A binder for this site had to satisfy mixed chemistry: aromatic and aliphatic side chains lay beside exposed backbone, asparagines and positively charged groups. The problem was to cover the nonpolar surface while leaving the polar groups with partners. The target was an RsiV family protein from Eubacteriales, possibly a single domain of it, and the binder was a nanobody, numbered here sequentially along its chain.

Target sequence: QLNLPIFFKDSRYIRAISDNIKEQMRNQIKKDDTKSYFIDQDKDSPVKDFESINKYQDFYFNKNGNLVISFDEYEVAPGYMGAVEFVIPNKVIKRLR

Starting nanobody: QVQLQESGGGLVQAGGSLRLSCAASGNTSSLRIFGWYRQAPGKEREFVAGIVEDGTIYADSVKGRFTISRDNAKNTVYLQMNSLKPEDTAVYYCAAGEVLFTFDYWGQGTQVTVSS

Modelled complex:
Amino acid sequence: QLNLPIFFKDSRYIRAISDNIKEQMRNQIKKDDTKSYFIDQDKDSPVKDFESINKYQDFYFNKNGNLVISFDEYEVAPGYMGAVEFVIPNKVIKRLR
Amino acid sequence: QVQLQESGGGLVQAGGSLRLSCAASGNTSSLRIFGWYRQAPGKEREFVAGIVEDGTIYADSVKGRFTISRDNAKNTVYLQMNSLKPEDTAVYYCAAGEVLFTFDYWGQGTQVTVSS
């Protein structure tokens, strides 16, 4: 049972984490053009771009103590991508002190 | 700098309870999150529970059985472990961080062994 609102009430964390996730998505696409995320889409796209995590976002802490943000299938990418996860670098979080 | 020292580990029969303590010393006023991890032989270290000023987080495998709590006056964090199972056998590590969502400081660990 997660008490998520405490972790994601601060808009600075939401914005910083969301921006980092989008940068990771763009980098993945650059390295592997078979990958697709709902970012930077044409205006005609029937699916809205991923813009931001929310206060109820699924997450966990990995073995190294880093925040990992997880998304269900279809949430931020087409179905063939499945469920996806993004490890958030500590520097992204530590800048917000 | 921050030092973390775990205590309270030991041998306990399945179904039993055990309470771990983690005493923090040093520049503890900067700490924003505490947590517990565990590592069973041959497995990767995994998150167990975390506590911040306004809430707690638990791994699914321990929800309803383990409770994390904090005594700010003593700079001590506790892990109450109830209904213990053999699969809870592991070295338990206390962890802490100066910002939310990260753990930078780690204790040396305390062994918990749950016999069947």

Structures and outcomes were computed rather than measured, each effect reflecting how a modelled interface was rated.

At the start, the binder's CDR3 loop lay across target helices bearing Phe7, Tyr13 and Ile93 and reached the strand at Gly65. Its framework met target residues Phe61 to Lys63. Each trial was built on, and compared with, the best design so far, called the working design.

## Trial 1: Glu98 and Val99

Aspartate in place of Glu98, with threonine in place of Val99, was predicted to boost binding. In CDR3, Glu98 had lacked a stable partner, whereas the shorter aspartate formed a salt bridge with target Arg97. Threonine, shaped much like valine, still rested against target Ile93 and Lys94. The new charge pair was a plausible cause, though the swaps were not separated. Both entered the working design.

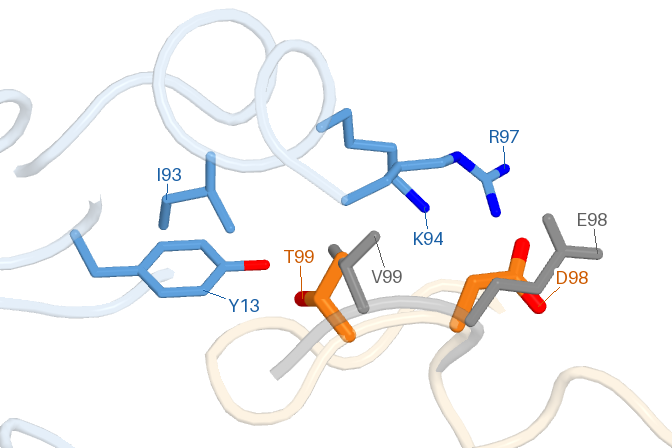
Swaps to Asp98 and Thr99 near target Ile93, Lys94 and Arg97, with old side chains gray, new ones orange and target residues blue. These views use one predicted model apiece and draw its polar contacts as dashes; only those that persist from model to model count as bonds in the text.

## Trial 2: Thr102 and Phe103

Histidine in place of Thr102 and tryptophan in place of Phe103 came out far behind in the prediction. Thr102 had touched target Asn90, while Phe103 had lain against target Phe61 and Gly65 and made a backbone hydrogen bond to that glycine. The variant could not be placed reliably. Both replacements were bulkier, so either might have crowded the interface.

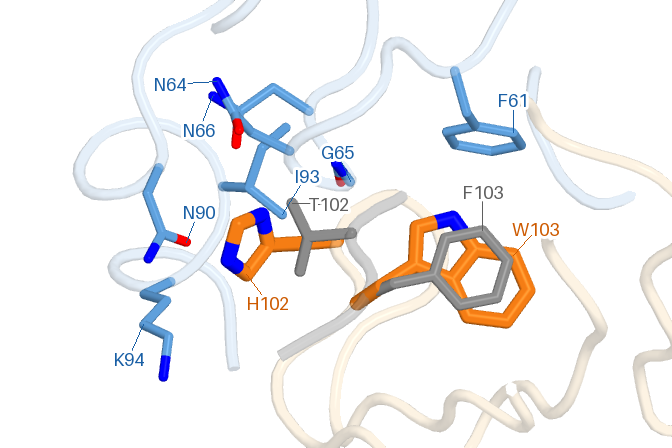
Swaps to His102 and Trp103 near target Phe61, Gly65 and Asn90.

## Trial 3: Asp104

Serine in place of Asp104 was predicted to be tolerated, with no clear gain, and was not adopted. The CDR3 aspartate had hydrogen-bonded to target Asn90 and paired with target Lys94; serine held neither. Binder Phe101 also left target Phe8. New hydrogen bonds, from binder Thr99 to target Asn90 and binder Thr56 to target Asn3, may have compensated.

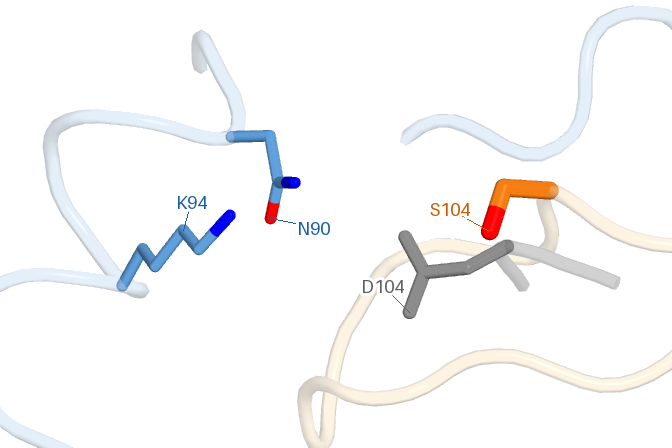
The swap to Ser104 near target Asn90 and Lys94.

## Trial 4: Phe101 and Phe103

With methionine in place of Phe101 and tyrosine in place of Phe103, predicted affinity was much lower. Phe101 had occupied a hydrophobic patch formed by target Phe7, Phe8, Tyr13, Leu67 and Ile93. Methionine traded that ring for a flexible chain, while tyrosine added a hydroxyl to the ring that had met target Phe61. No dependable arrangement emerged to show which mattered.

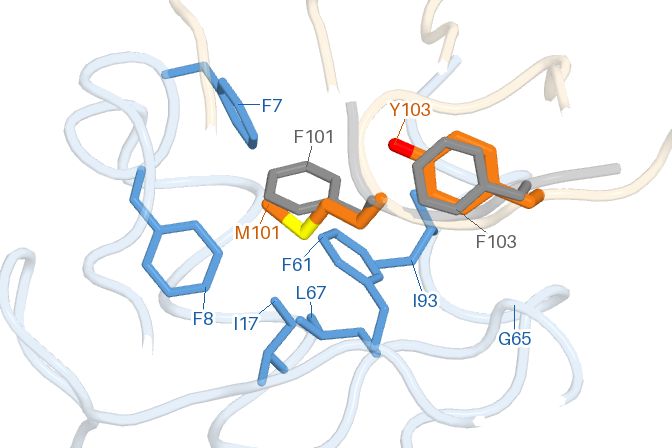
Swaps to Met101 and Tyr103 near target Phe7, Phe8, Phe61 and Leu67.

## Trial 5: Asp98

Methionine in place of Asp98 was predicted to impair binding. The salt bridge to target Arg97 disappeared, methionine found no lasting partner, and binder Phe101 lost touch with target Phe8. This single swap supported the inference that a well-placed negative charge suited this basic edge of the site.

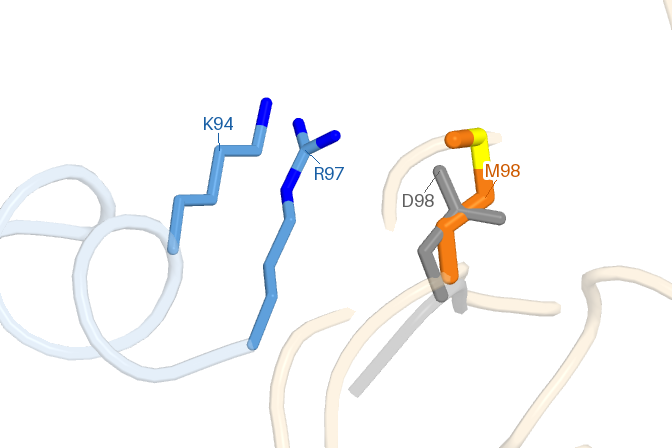
The swap to Met98 near target Lys94 and Arg97.

## Trial 6: Phe103

Serine in place of Phe103 was predicted to be severely damaging. The model no longer settled on a trustworthy complex. Serine could in principle make the same backbone hydrogen bond to target Gly65, but could not cover target Phe61 as the ring had. Because this swap stood alone, it implicated the side chain, which probably held this stretch of CDR3 in position.

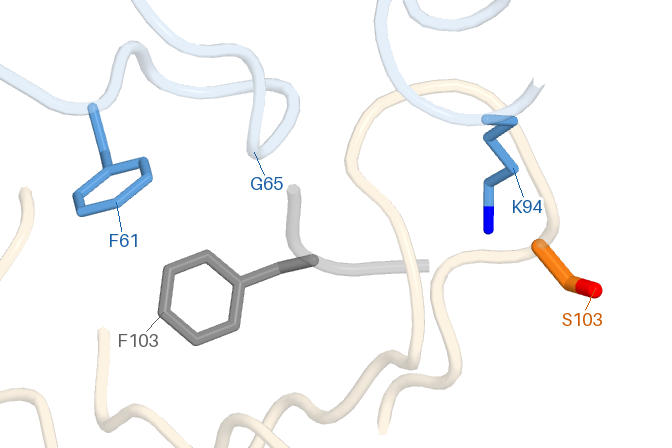
The swap to Ser103, overlaid on the earlier pose, near target Phe61 and Gly65.

## Trial 7: Thr99 and Phe101

Proline in place of Thr99, together with tyrosine in place of Phe101, was predicted to diminish binding sharply. Thr99 had leaned on target Ile93 and Lys94, and Phe101 on the hydrophobic patch; the variant's position was uncertain. Proline might have distorted the loop, or the tyrosine hydroxyl might have been stranded among nonpolar groups.

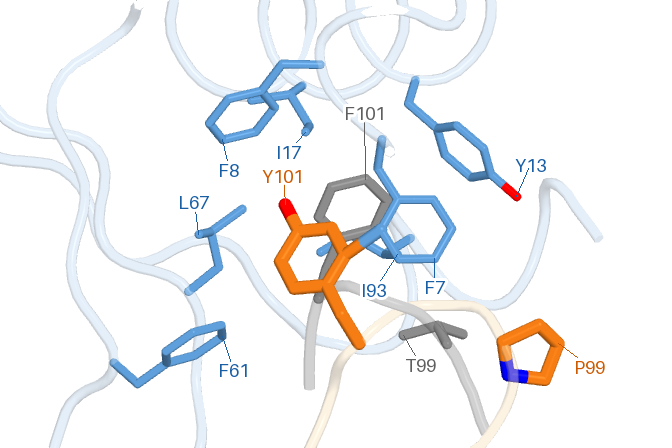
Swaps to Pro99 and Tyr101 near target Phe7, Tyr13, Leu67 and Ile93.

## Trial 8: Phe101 and Asp104

Valine in place of Phe101, with glutamine in place of Asp104, came out ahead in the prediction. Valine gave up target Phe7 and Tyr13, kept Phe8, Leu67 and Ile93, and gained a backbone hydrogen bond to Leu67. Glutamine only grazed target Asn90 and Lys94, the aspartate's former partners. Elsewhere, binder Leu100 reached target Phe8, binder Thr99 hydrogen-bonded to target Asn90, and binder Asp54 paired with target Lys9.

The smaller, branched valine may have let the loop lie closer to the target strand, although neither swap could be credited alone. Both were carried forward.

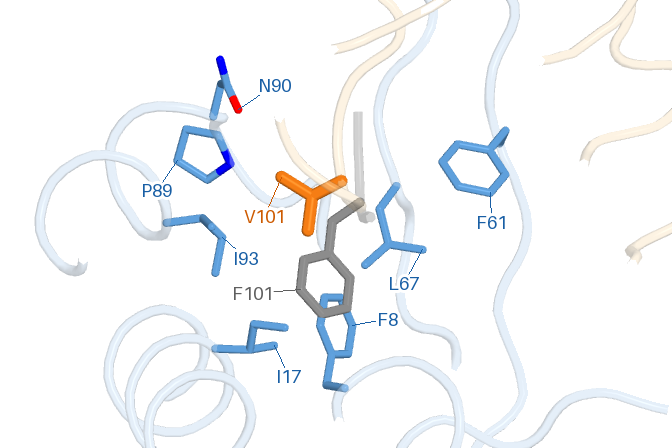
The swap to Val101 near target Phe8, Leu67 and Ile93.

## Trial 9: Thr102

Glutamine in place of Thr102 left predicted affinity essentially unchanged and was not kept. It retained the contact with target Asn90 and added hydrogen bonds to that residue and target Asn66, but binder Leu100 and Val101 both left target Phe8. Exposed hydrogen bonds often gain little because they replace bonds to water.

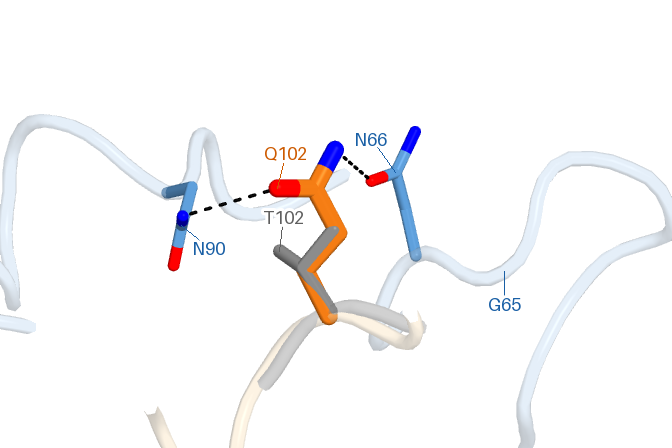
The swap to Gln102 near target Gly65, Asn66 and Asn90.

## Trial 10: Val101 and Phe103

Threonine in place of Val101 and glycine in place of Phe103 were predicted to impair binding greatly. Threonine abandoned valine's nonpolar partners for target Gly65, Asn66 and Asn90, while glycine lost target Phe61 and merely brushed Asn64 and Gly65. The backbone bonds to target Leu67 and Gly65 passed to binder Leu100 and Thr102, respectively. The loop had apparently slipped by one residue, suggesting that the original side chains helped set its alignment.

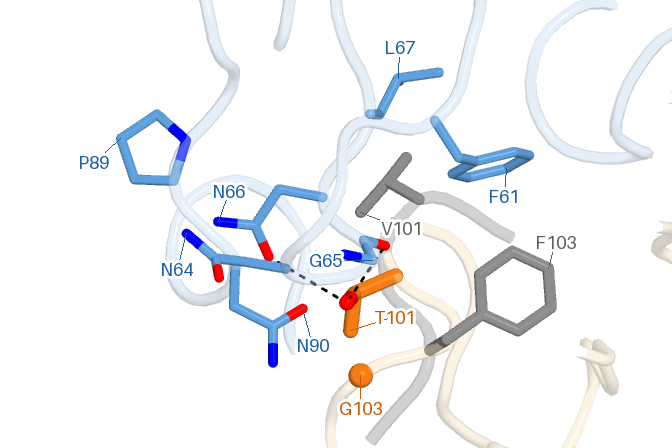
Swaps to Thr101 and Gly103 near target Phe61, Gly65, Asn66 and Leu67.

## Trial 11: Leu100 and Phe103

Predicted affinity was far lower with tryptophan in place of Leu100 and glutamine in place of Phe103. Leu100 had touched target Phe7 and Phe8, but the variant yielded no credible binding geometry. Losing the ring against target Phe61 could have sufficed, as in trial 6, so the result said little about tryptophan.

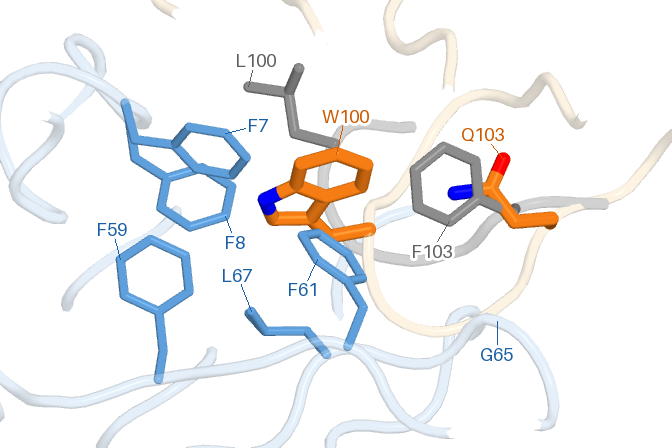
Swaps to Trp100 and Gln103, overlaid on the earlier pose, near target Phe7, Phe8 and Phe61.

## Trial 12: Asp54 and Val101

Tyrosine in place of Asp54, combined with serine in place of Val101, was predicted to be highly damaging. The first swap removed the CDR2 charge that had paired with target Lys9. The second put a small polar group where valine had met target Phe8, Leu67 and Ile93. Either loss might have contributed, and the complex was too uncertain to distinguish them.

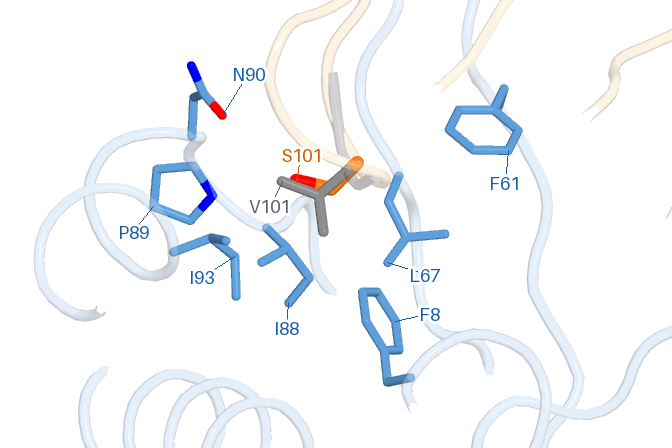
The swap to Ser101, overlaid on the earlier pose, near target Phe8, Leu67 and Ile93.

## Trial 13: Ile57 and Leu100

Glutamate in place of Ile57 and valine in place of Leu100 came out behind in the prediction. In CDR2, isoleucine had contacted target Leu2, Phe7 and Phe59; glutamate kept only Phe59. The shorter valine held target Phe7 but not Phe8. Although binder Asp54 newly touched target Ile6, reduced nonpolar coverage was the likely cost.

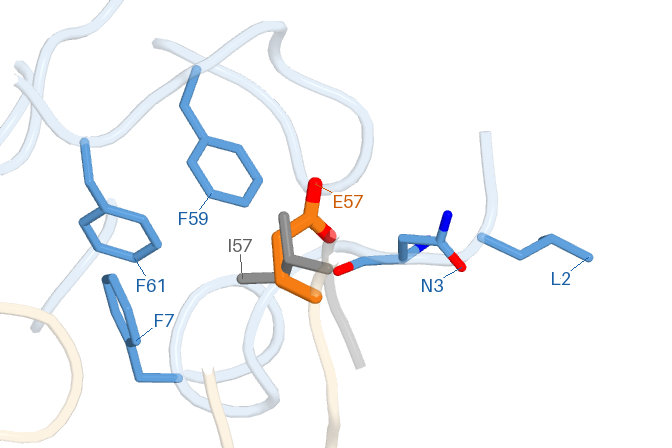
The swap to Glu57 near target Leu2, Phe7 and Phe59.

## Trial 14: Leu100

Phenylalanine in place of Leu100 was predicted to be advantageous. The ring preserved leucine's contacts with target Phe7 and Phe8 and extended to Tyr13 and Ile93, while binder Val101 relinquished target Phe8. Position 100 now covered much of the patch once occupied by binder Phe101, probably supplying aromatic packing while valine kept its backbone bond. This swap joined the working design.

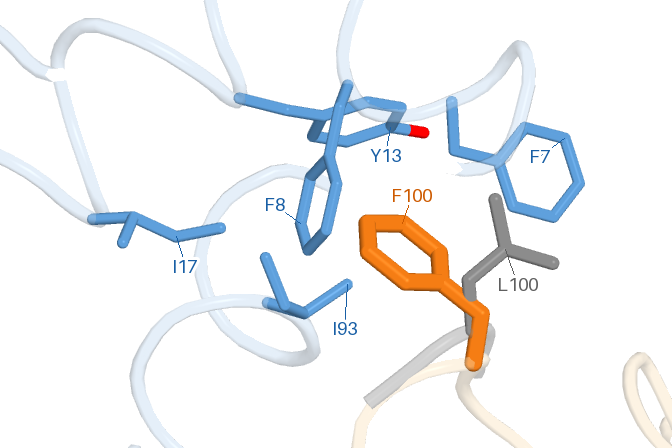
The swap to Phe100 near target Phe7, Phe8, Tyr13 and Ile93.

## Trial 15: Arg32

Lysine in place of Arg32 was predicted to be neutral and was set aside. The CDR1 arginine had scarcely touched target Arg97, and lysine sat close to that same like charge. Exchanging one positive group for another offered no evident new attraction.

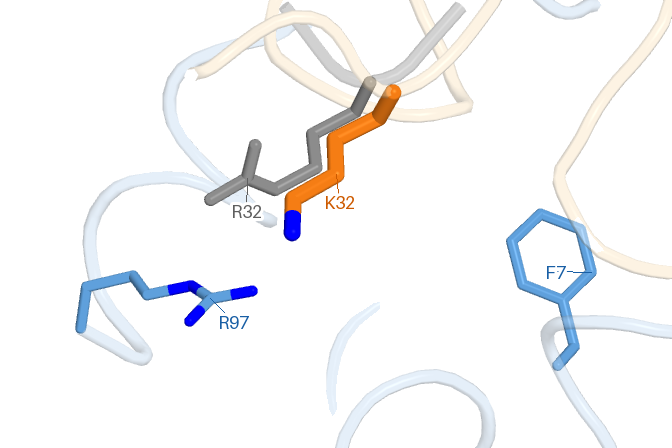
The swap to Lys32 near target Phe7 and Arg97.

## Trial 16: Glu53 and Phe103

Aspartate in place of Glu53, with histidine in place of Phe103, was predicted to diminish binding drastically, and no reliable placement was found. Glu53, in CDR2, had no persistent target contact, so suspicion fell on histidine. Its smaller, more polar ring may have been a poor match for target Phe61, though the pairing left this unproven.

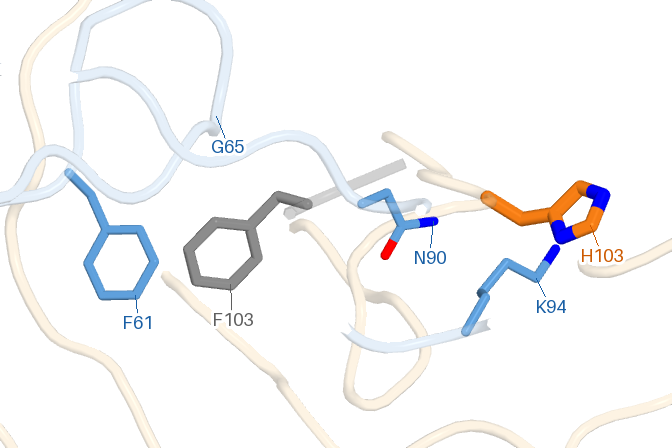
The swap to His103, overlaid on the earlier pose, near target Phe61 and Gly65.

## Trial 17: Phe100 and Val101

Aspartate in place of Phe100 and serine in place of Val101 came out far behind in the prediction. The original pair had covered target Phe7, Phe8, Tyr13, Leu67 and Ile93. The variant had no well-defined position, plausibly because charged and polar groups are costly to bury against such a surface.

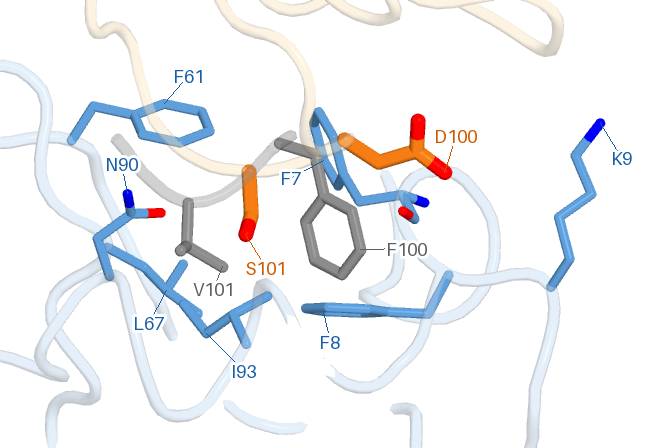
Swaps to Asp100 and Ser101 near target Phe7, Phe8, Leu67 and Ile93.

## What the predictions favored

The best design came from trial 14 and carried Asp98, Thr99, Phe100, Val101 and Gln104. Its interface was confidently modelled, and it came out far ahead of the starting nanobody in the prediction.

Final sequence: QVQLQESGGGLVQAGGSLRLSCAASGNTSSLRIFGWYRQAPGKEREFVAGIVEDGTIYADSVKGRFTISRDNAKNTVYLQMNSLKPEDTAVYYCAAGDTFVTFQYWGQGTQVTVSS

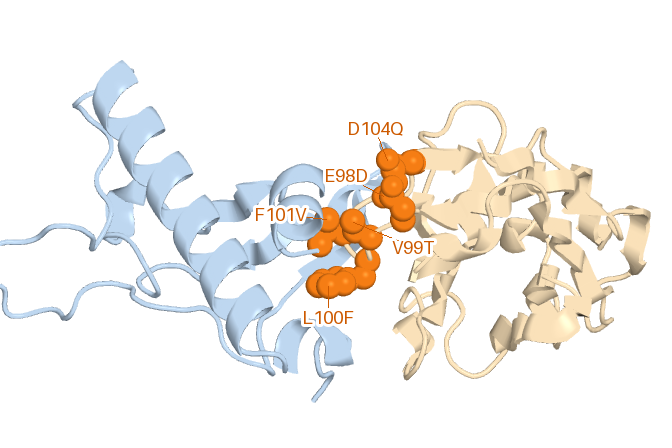
The final complex, with the target pale blue, the binder pale orange and side chains differing from the start as orange spheres.

The predictions favored a nonpolar CDR3 core aligned by backbone hydrogen bonds. Binder position 100 suited phenylalanine, spanning target Phe7, Phe8, Tyr13 and Ile93. Position 101 suited a compact hydrophobic residue, valine, bonded to the backbone of target Leu67. Position 103 called for phenylalanine against target Phe61 and Gly65: every variant replacing it fell far behind, although only serine was tested alone.

Around this core, the models favored aspartate at binder position 98, paired with target Arg97 earlier and Lys94 in the final complex, and accommodated threonine at 99 beside target Asn90. Binder positions 102 and 104 accepted other polar residues. The framework's Tyr37, Glu44, Arg45, Phe47 and Trp106 kept their contacts along target Phe61 to Gly65 but were never varied.

The predictions argued against replacing binder Phe103 or removing the charge at 98. Less directly, because those swaps came in pairs, they argued against polar or charged side chains at binder positions 57, 100 and 101.